A tyrosine stands at the start of a helix on TusB, a subunit of a bacterial sulfurtransferase complex. Beside it runs a hydrophobic strip with acidic residues at either end, and this is the surface that a 73-residue helical minibinder is modelled to cover.

Target sequence: MAMLHIVNKSPFERVAFESCLNHASAGDSILMIEDAAVGAVKNTRFSESIEAALKDKSVYVLSGDLAARGLSEDRIITGVTAVDYAGFVDLTVDNDTTQSWL

Starting binder: SLLERKLELLERLERNAPEVLPIILAEILKFLWLKGEENGESEEEVIREFERMKEEVEARFESRIEEKVAEVQ

In silico complex, binder last:
């Protein structure tokens, strides 16, 4: 059973994102929206956690939330995929269940 | 059976999509509101664009669910 995890809180301000990573299983997908998008940035104290997750999970960030925060593609961890609203729909349909960490 | 597998998938997708749809719509509205403020758009223009994008998202959910159910072996 593959799960889509949706996270909206910055990992630098709240523990929800860390809790999400601890609950996620191999094959799950993680989508960063809103302030969680800052967790996709290279070379931060959180980037190692994302890089570890990428070994056996899929990691996504909503492109509109990157743009709203002035984060260009070259700032984003290699392997994290930016998606739009259509991609958000696709992730929901393509996974067996969803879990919101809002 | 094939029918049981299709019905189980449909039930799951119909449960999951309504949980996620409000989240996507909130994201769209927030984006359009900020863009409208930057561009000097009226509230009416923002709402019209929101309704258009909402219809697109809803249609995509419908289409993708139909595709997934049709793919069941």
């Amino acid at each position: 059973m593959a799960m889509l995890h949706i996270v909206n809180k910055s990992p630098f301000e709240r523990v929800a994102f860390e809790s999400c990573l601890n609950h996620a299983s191999a094959g799950d997908s993680i989508l960063m929206i809103e302030d969680a998008a800052v967790g996709a940035v290279k070379n931060t104290r959180f980037s190692e956690s994302i890089e570890a997750a990428l070994k056996d999970k899929s990691v996504y960030v909503l492109s509109g939330d990157l743009a709203a925060r002035g984060l260009s593609e070259d700032r984003i961890i290699t392997g994290v995929t930016a998606v739009d609203y259509a991609g958000f729909v696709d992730l929901t349909v393509d996974n067996d269940t969803t879990q919101s960490w809002l | 059976s094939l029918l049981e597998r299709k019905l189980e998938l449909l039930e799951r997708l119909e449960r999951n999509a309504p949980e996620v749809l409000p989240i996507i719509l909130a994201e769209i509205l927030k984006f359009l509101w900020l863009k409208g403020e930057e561009n000097g758009e009226s509230e009416e223009e923002v709402i019209r664009e929101f309704e258009r994008m909402k219809e697109e998202v809803e249609a995509r959910f419908e289409s993708r669910i139909e595709e997934k159910v049709a793919e069941v072996q």

Every structure and every change in binding described here is a prediction, not a measurement.

What happens when the first round makes the substitutions R12Y, M53W and R60E in the binder? Arg12 and Arg60 form salt bridges with the target's Asp96 and Asp90 and hydrogen bond to its backbone, while Met53 rests against that tyrosine, Tyr85. The variant is predicted to bind far worse, and it has no reliable placement on the target. A likely cause is the loss of both salt bridges, with a new negative charge near Asp90.

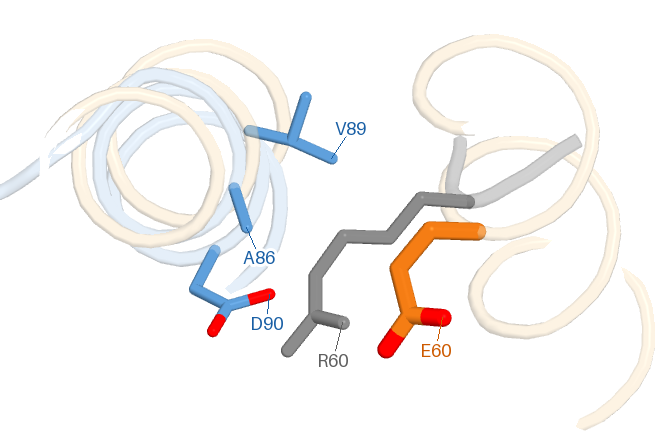
R60E is overlaid on the earlier pose near Ala86, Val89 and Asp90, with the old side chain gray, the new one orange and target residues blue. In every panel, a dashed line is a polar contact in that particular model; the text follows the consensus of the predictions, so the two can differ.

How does the starting design respond to V20Q, I23Y and I65F? Its Val20 sits among the target's Ile6, Phe88, Thr92 and Thr98, Ile23 meets Phe88 and Leu102, and Ile65 grazes Val93. These substitutions are expected to hurt badly. No dependable complex emerges, though burying a polar glutamine and a bulky tyrosine in a largely hydrophobic patch could well be costly.

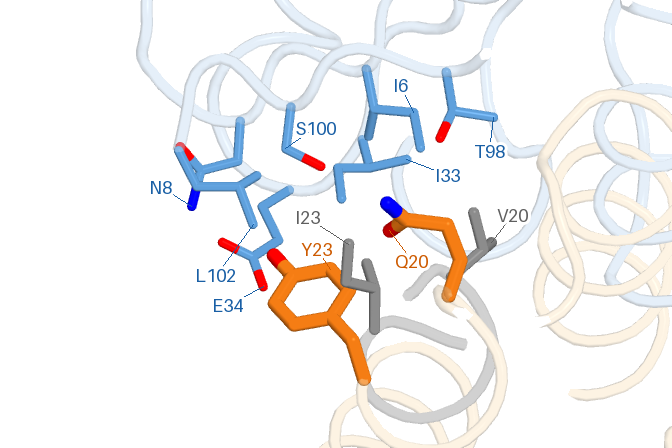
I23Y and V20Q are overlaid on the earlier pose near the target's Ile6, Thr98 and Leu102.

What about L13A, E27Q and K30F? The binder's Leu13 touches the target's Val93, and Lys30 pairs with Glu34. Its Glu27 lies against Ile33, Glu34 and Leu62, close to the negative charges of Glu34 and Asp65. The set is predicted to be very damaging. The binding position becomes uncertain, so perhaps any relief from repulsion is outweighed by the lost salt bridge and hydrophobic contact.

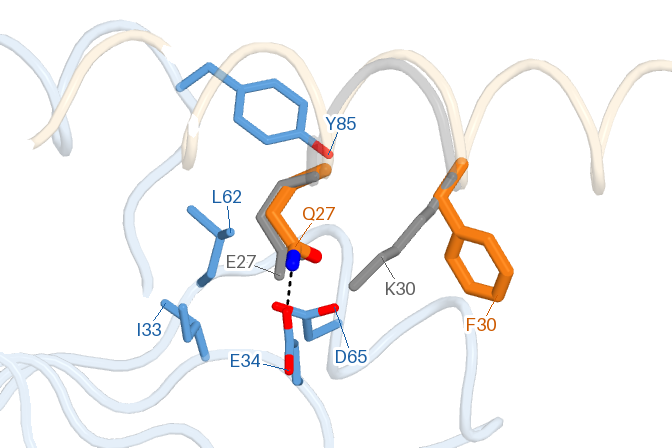
E27Q and K30F appear with the target's Ile33, Glu34, Leu62 and Asp65.

Where do R12S, N16R and F31L lead? The binder's Arg12 and Asn16 both hydrogen bond to the backbone of the target's Asp96, and Phe31 brushes Tyr85. The round is predicted to be tolerated, with binding about unchanged, and the starting design is kept. Ser12 hardly reaches Asp96, but Arg16 bonds to the backbone of Thr92, Asn95 and Asp96, and Leu31 meets Gly64. The new arginine may make up for the old one.

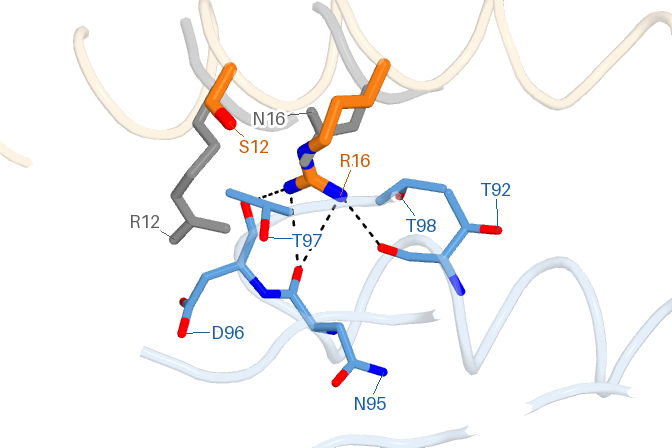
N16R and R12S are shown beside the target's Thr92, Asn95, Asp96 and Thr97.

What follows from L13V, I24V and V57K? The binder's Leu13 contacts Val93, Ile24 nestles against Tyr85, Phe88 and Val89, and Val57 skims Tyr85 and Val89. This design is predicted to bind much worse and finds no clear position. Shortening two hydrophobic side chains while adding a charge nearby probably loosens the fit along the target's helix.

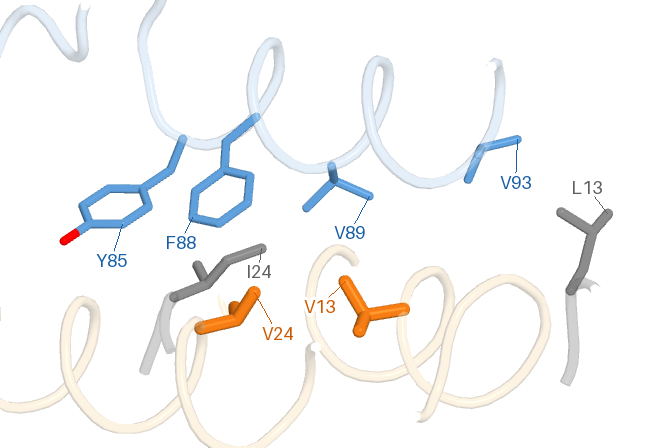
I24V and L13V face the target's Tyr85, Phe88, Val89 and Val93.

And if I24V comes with R12Y and R60L? Here the isoleucine over the target's Phe88 changes along with the arginines that pair with Asp96 and Asp90. The combination is expected to hurt severely. There is no trustworthy structure to inspect, but two lost salt bridges and thinner central packing are plausible causes.

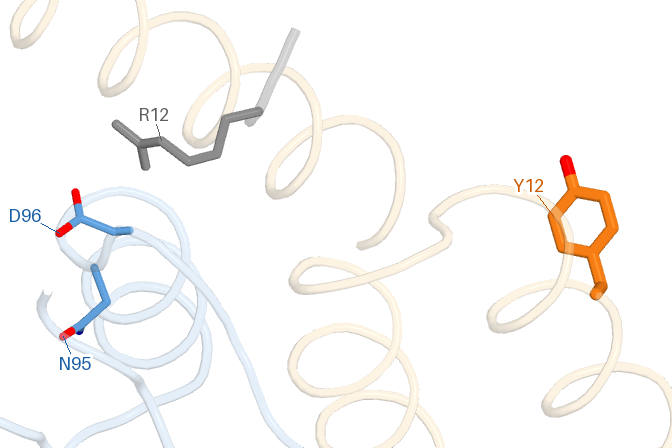
R12Y is superimposed on the earlier pose beside the target's Asn95 and Asp96.

How do I23L, I24V and K30R fare, each keeping its chemical class? Both binder isoleucines touch the target's Phe88, and Lys30 pairs with Glu34. The result is predicted to bind far worse. Arg30 keeps the salt bridge, but Leu23 trades Leu102 for Ile6, and Val24 loses Tyr85 and Val89. Other contacts shift too, suggesting that side-chain shape here sets how the whole helix sits.

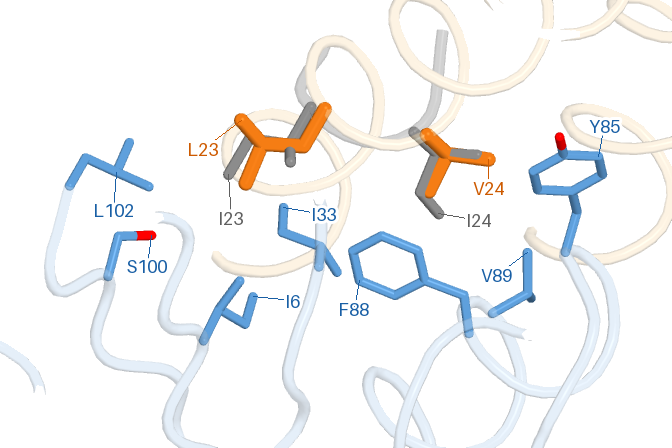
I23L and I24V are drawn with the target's Ile6, Tyr85, Phe88, Val89 and Leu102.

What do R12H, I24W and K68A do? The binder's Arg12 holds the target's loop at Asp96, Ile24 covers the hydrophobic strip, and Lys68 touches Val93 and pairs with Asp94. The round is predicted to be highly damaging, leaving no convincing complex. Tryptophan may be too large for the space, and two positive charges go with it.

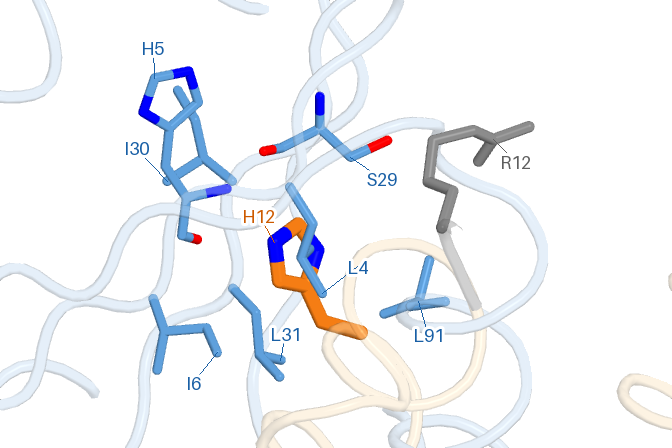
R12H is overlaid on the earlier pose, with target residues including Leu4, His5, Ile6 and Leu91.

Which way do V20L, I23Y and E27M move the design? The binder's Val20 and Ile23 share the target's Phe88, while Glu27 sits near acidic Glu34 and Asp65. They are expected to hurt a great deal. Met27 reaches Ile33, Tyr85 and Phe88, but Leu20 and Tyr23 both lose Phe88, and Ile24 loses Tyr85 and Val89. The larger side chains may prop the helix out of place.

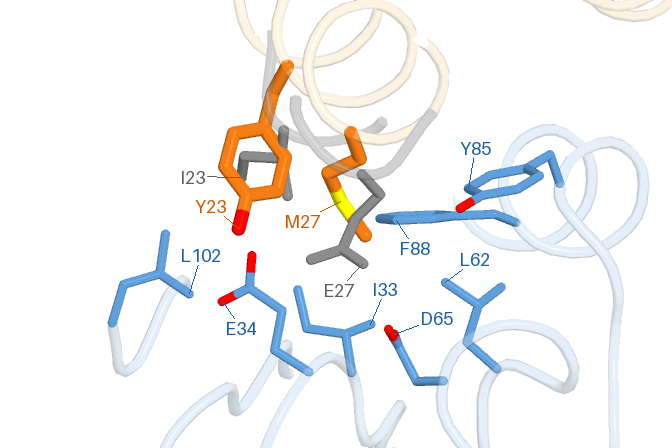
E27M and I23Y appear among the target's Ile33, Glu34, Tyr85, Phe88 and Leu102.

What comes of N16Q, A26K and L34W? The binder's Asn16 bonds to the backbone of the target's Asp96, while Ala26 and Leu34 make no lasting contact. This variant is predicted to bind better, and all three substitutions carry forward as the best design so far. Gln16 hydrogen bonds to Thr98 and to the backbone of Thr92 and Asn95, Lys26 forms a salt bridge with Glu34, and Trp34 lies over Ala67 and Ala68. The gain plausibly comes from widening the interface, though no single substitution can claim it.

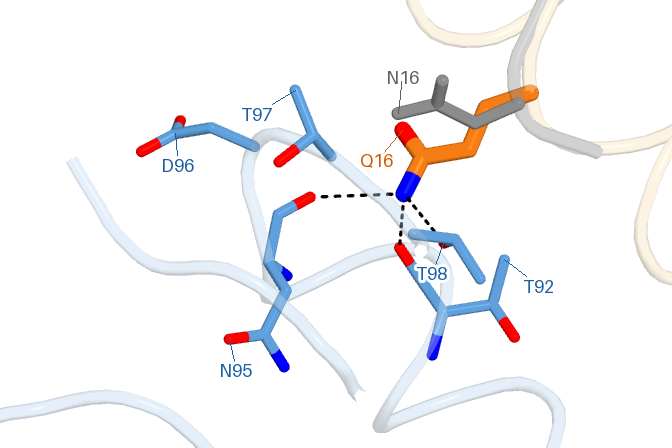
N16Q is shown with the target's Thr92, Asn95, Asp96, Thr97 and Thr98.

How does this new design take R12Y, V20M and R64H? Its Arg12 pairs with the target's Asp96, Val20 touches Phe88, Thr92 and Thr98, and Arg64 bridges Asp90 and Asp94. The changes are predicted to be strongly damaging. Met20 adds Ile6, Tyr12 keeps a bond to the backbone of Asn95, and His64 hydrogen bonds to Asp90. Those contacts probably cannot replace the arginines' salt bridges.

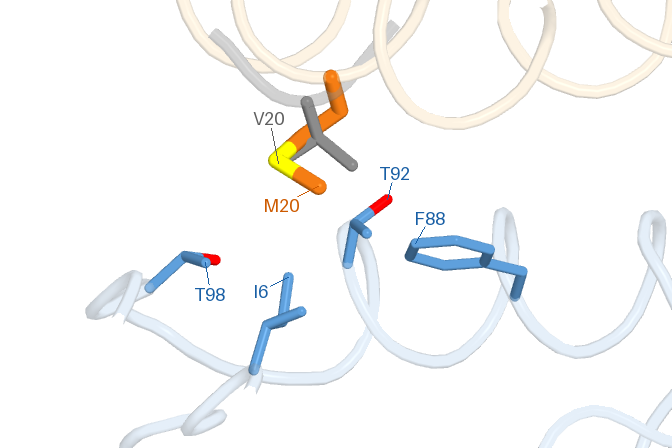
V20M sits among the target's Ile6, Phe88, Thr92 and Thr98.

What is the effect of I28L, R64E and K68Y? The binder's Ile28 leans on the target's Tyr85, and Arg64 and Lys68 both touch Val93 and pair with Asp94. The variant is predicted to bind much worse, with no settled placement. Removing two positive charges and setting a glutamate opposite Asp90 and Asp94 likely turns attraction into repulsion.

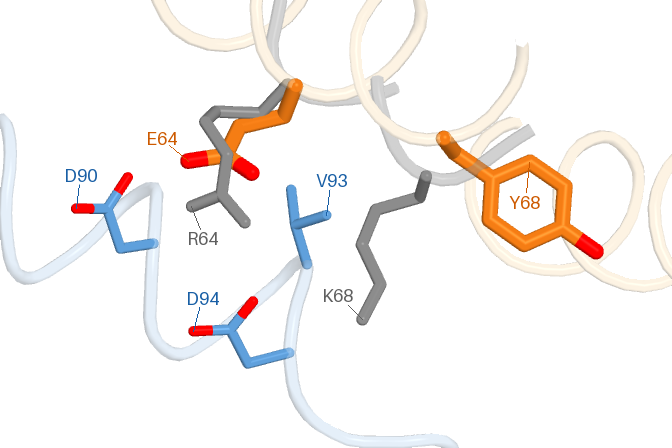
R64E and K68Y face the target's Asp90, Val93 and Asp94.

What should we expect of E8A, E27D and K30L? The binder's Glu8 has no regular partner on the target, Glu27 lies against Ile33, Glu34 and Leu62, and Lys30 pairs with Glu34. The round is predicted to be advantageous and gives the new best design so far. Asp27, still near like charges, hydrogen bonds to Tyr85 and the backbone of Glu34. Leu30 rests against Glu34, Ala8 stays clear, and Arg12 loses its salt bridge but keeps its backbone bonds. The shorter acid may fit better, while Lys26 may make the charge at position 30 dispensable.

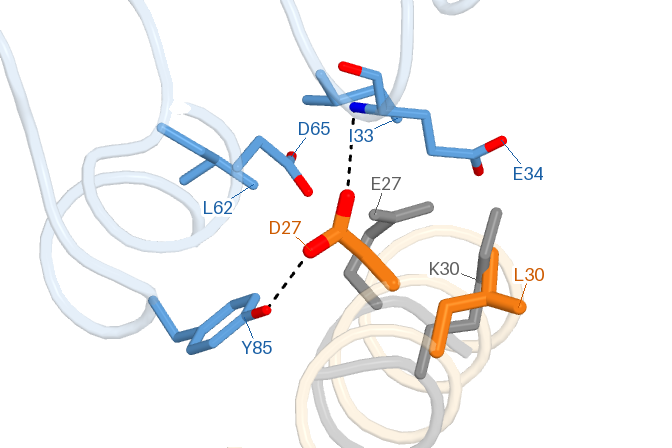
E27D and K30L are drawn with the target's Glu34, Leu62, Asp65 and Tyr85.

Do L21F, K35L and R48A make a difference? None of the binder's Leu21, Lys35 and Arg48 touches the target consistently. The substitutions are expected to hurt greatly, and the complex becomes uncertain. Interface contacts do not explain this.

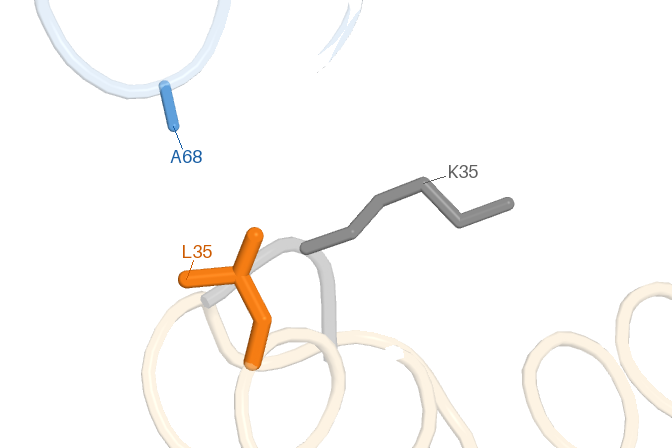
K35L is overlaid on the earlier pose near the target's Ala68.

What if K35L and R48A come with E4A instead? The binder's Glu4 likewise lacks a stable target contact. This design is also predicted to bind far worse, with no reliable placement. Suspicion falls on the two shared substitutions, but neither is tested alone, and the contacts offer no reason.

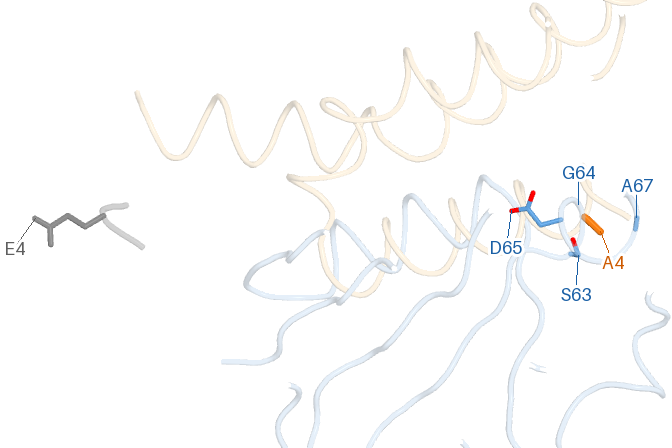
E4A is superimposed on the earlier pose, with the target's Ser63, Gly64, Asp65 and Ala67.

How do L10A, W33K and F50H play out? The binder's Leu10, Trp33 and Phe50 are large hydrophobic residues with no persistent target contact. Replacing them is predicted to be very damaging. No credible complex results, possibly because they help hold the binder's own helices together.

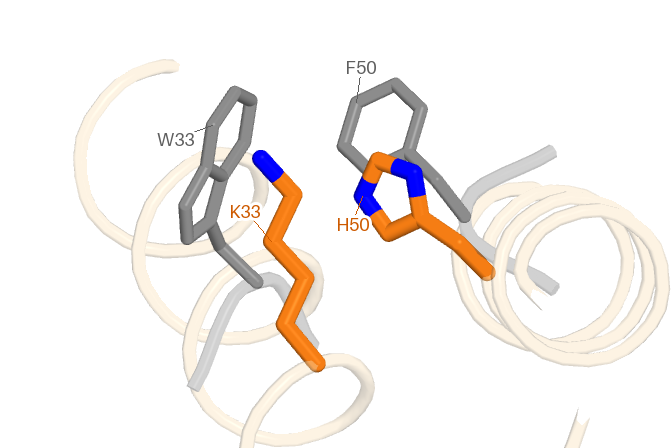
W33K and F50H are shown with no target residue close enough to draw.

The best design overall carries N16Q, A26K and L34W together with E8A, E27D and K30L. It is predicted to bind better than the start, with a confidently modelled interface.

Final binder: SLLERKLALLERLERQAPEVLPIILKDILLFLWWKGEENGESEEEVIREFERMKEEVEARFESRIEEKVAEVQ

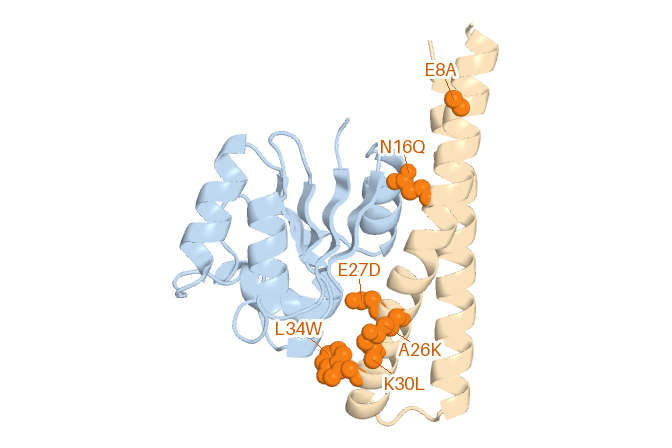
The final complex shows the target in pale blue and the binder in pale orange, with side chains that differ from the start as orange spheres.

So what does TusB want from a binder? The predictions favor a closely fitted hydrophobic center, with the binder's Val20, Ile23 and Ile24 over the target's Ile6, Phe88 and Leu102, and Leu13 and Phe61 against Val93. Around the target's Tyr85 they favor Ile28, Met53 and a short hydrogen-bonding aspartate at position 27. They also favor positive charge opposite the acids, with the binder's Arg60, Arg64 and Lys68 facing Asp90 and Asp94, and Lys26 facing Glu34 alongside Leu30. Hydrogen bond donors at binder positions 12 and 16 suit the backbone around Asn95, and a tryptophan at 34 extends the contact to Ala67 and Ala68.

The predictions argue against resizing the central side chains, removing or reversing the charges opposite Asp90 and Asp94, and assuming that residues outside the interface are free to change. Since the substitutions always come in groups, these preferences are firmer for the combinations than for any single position.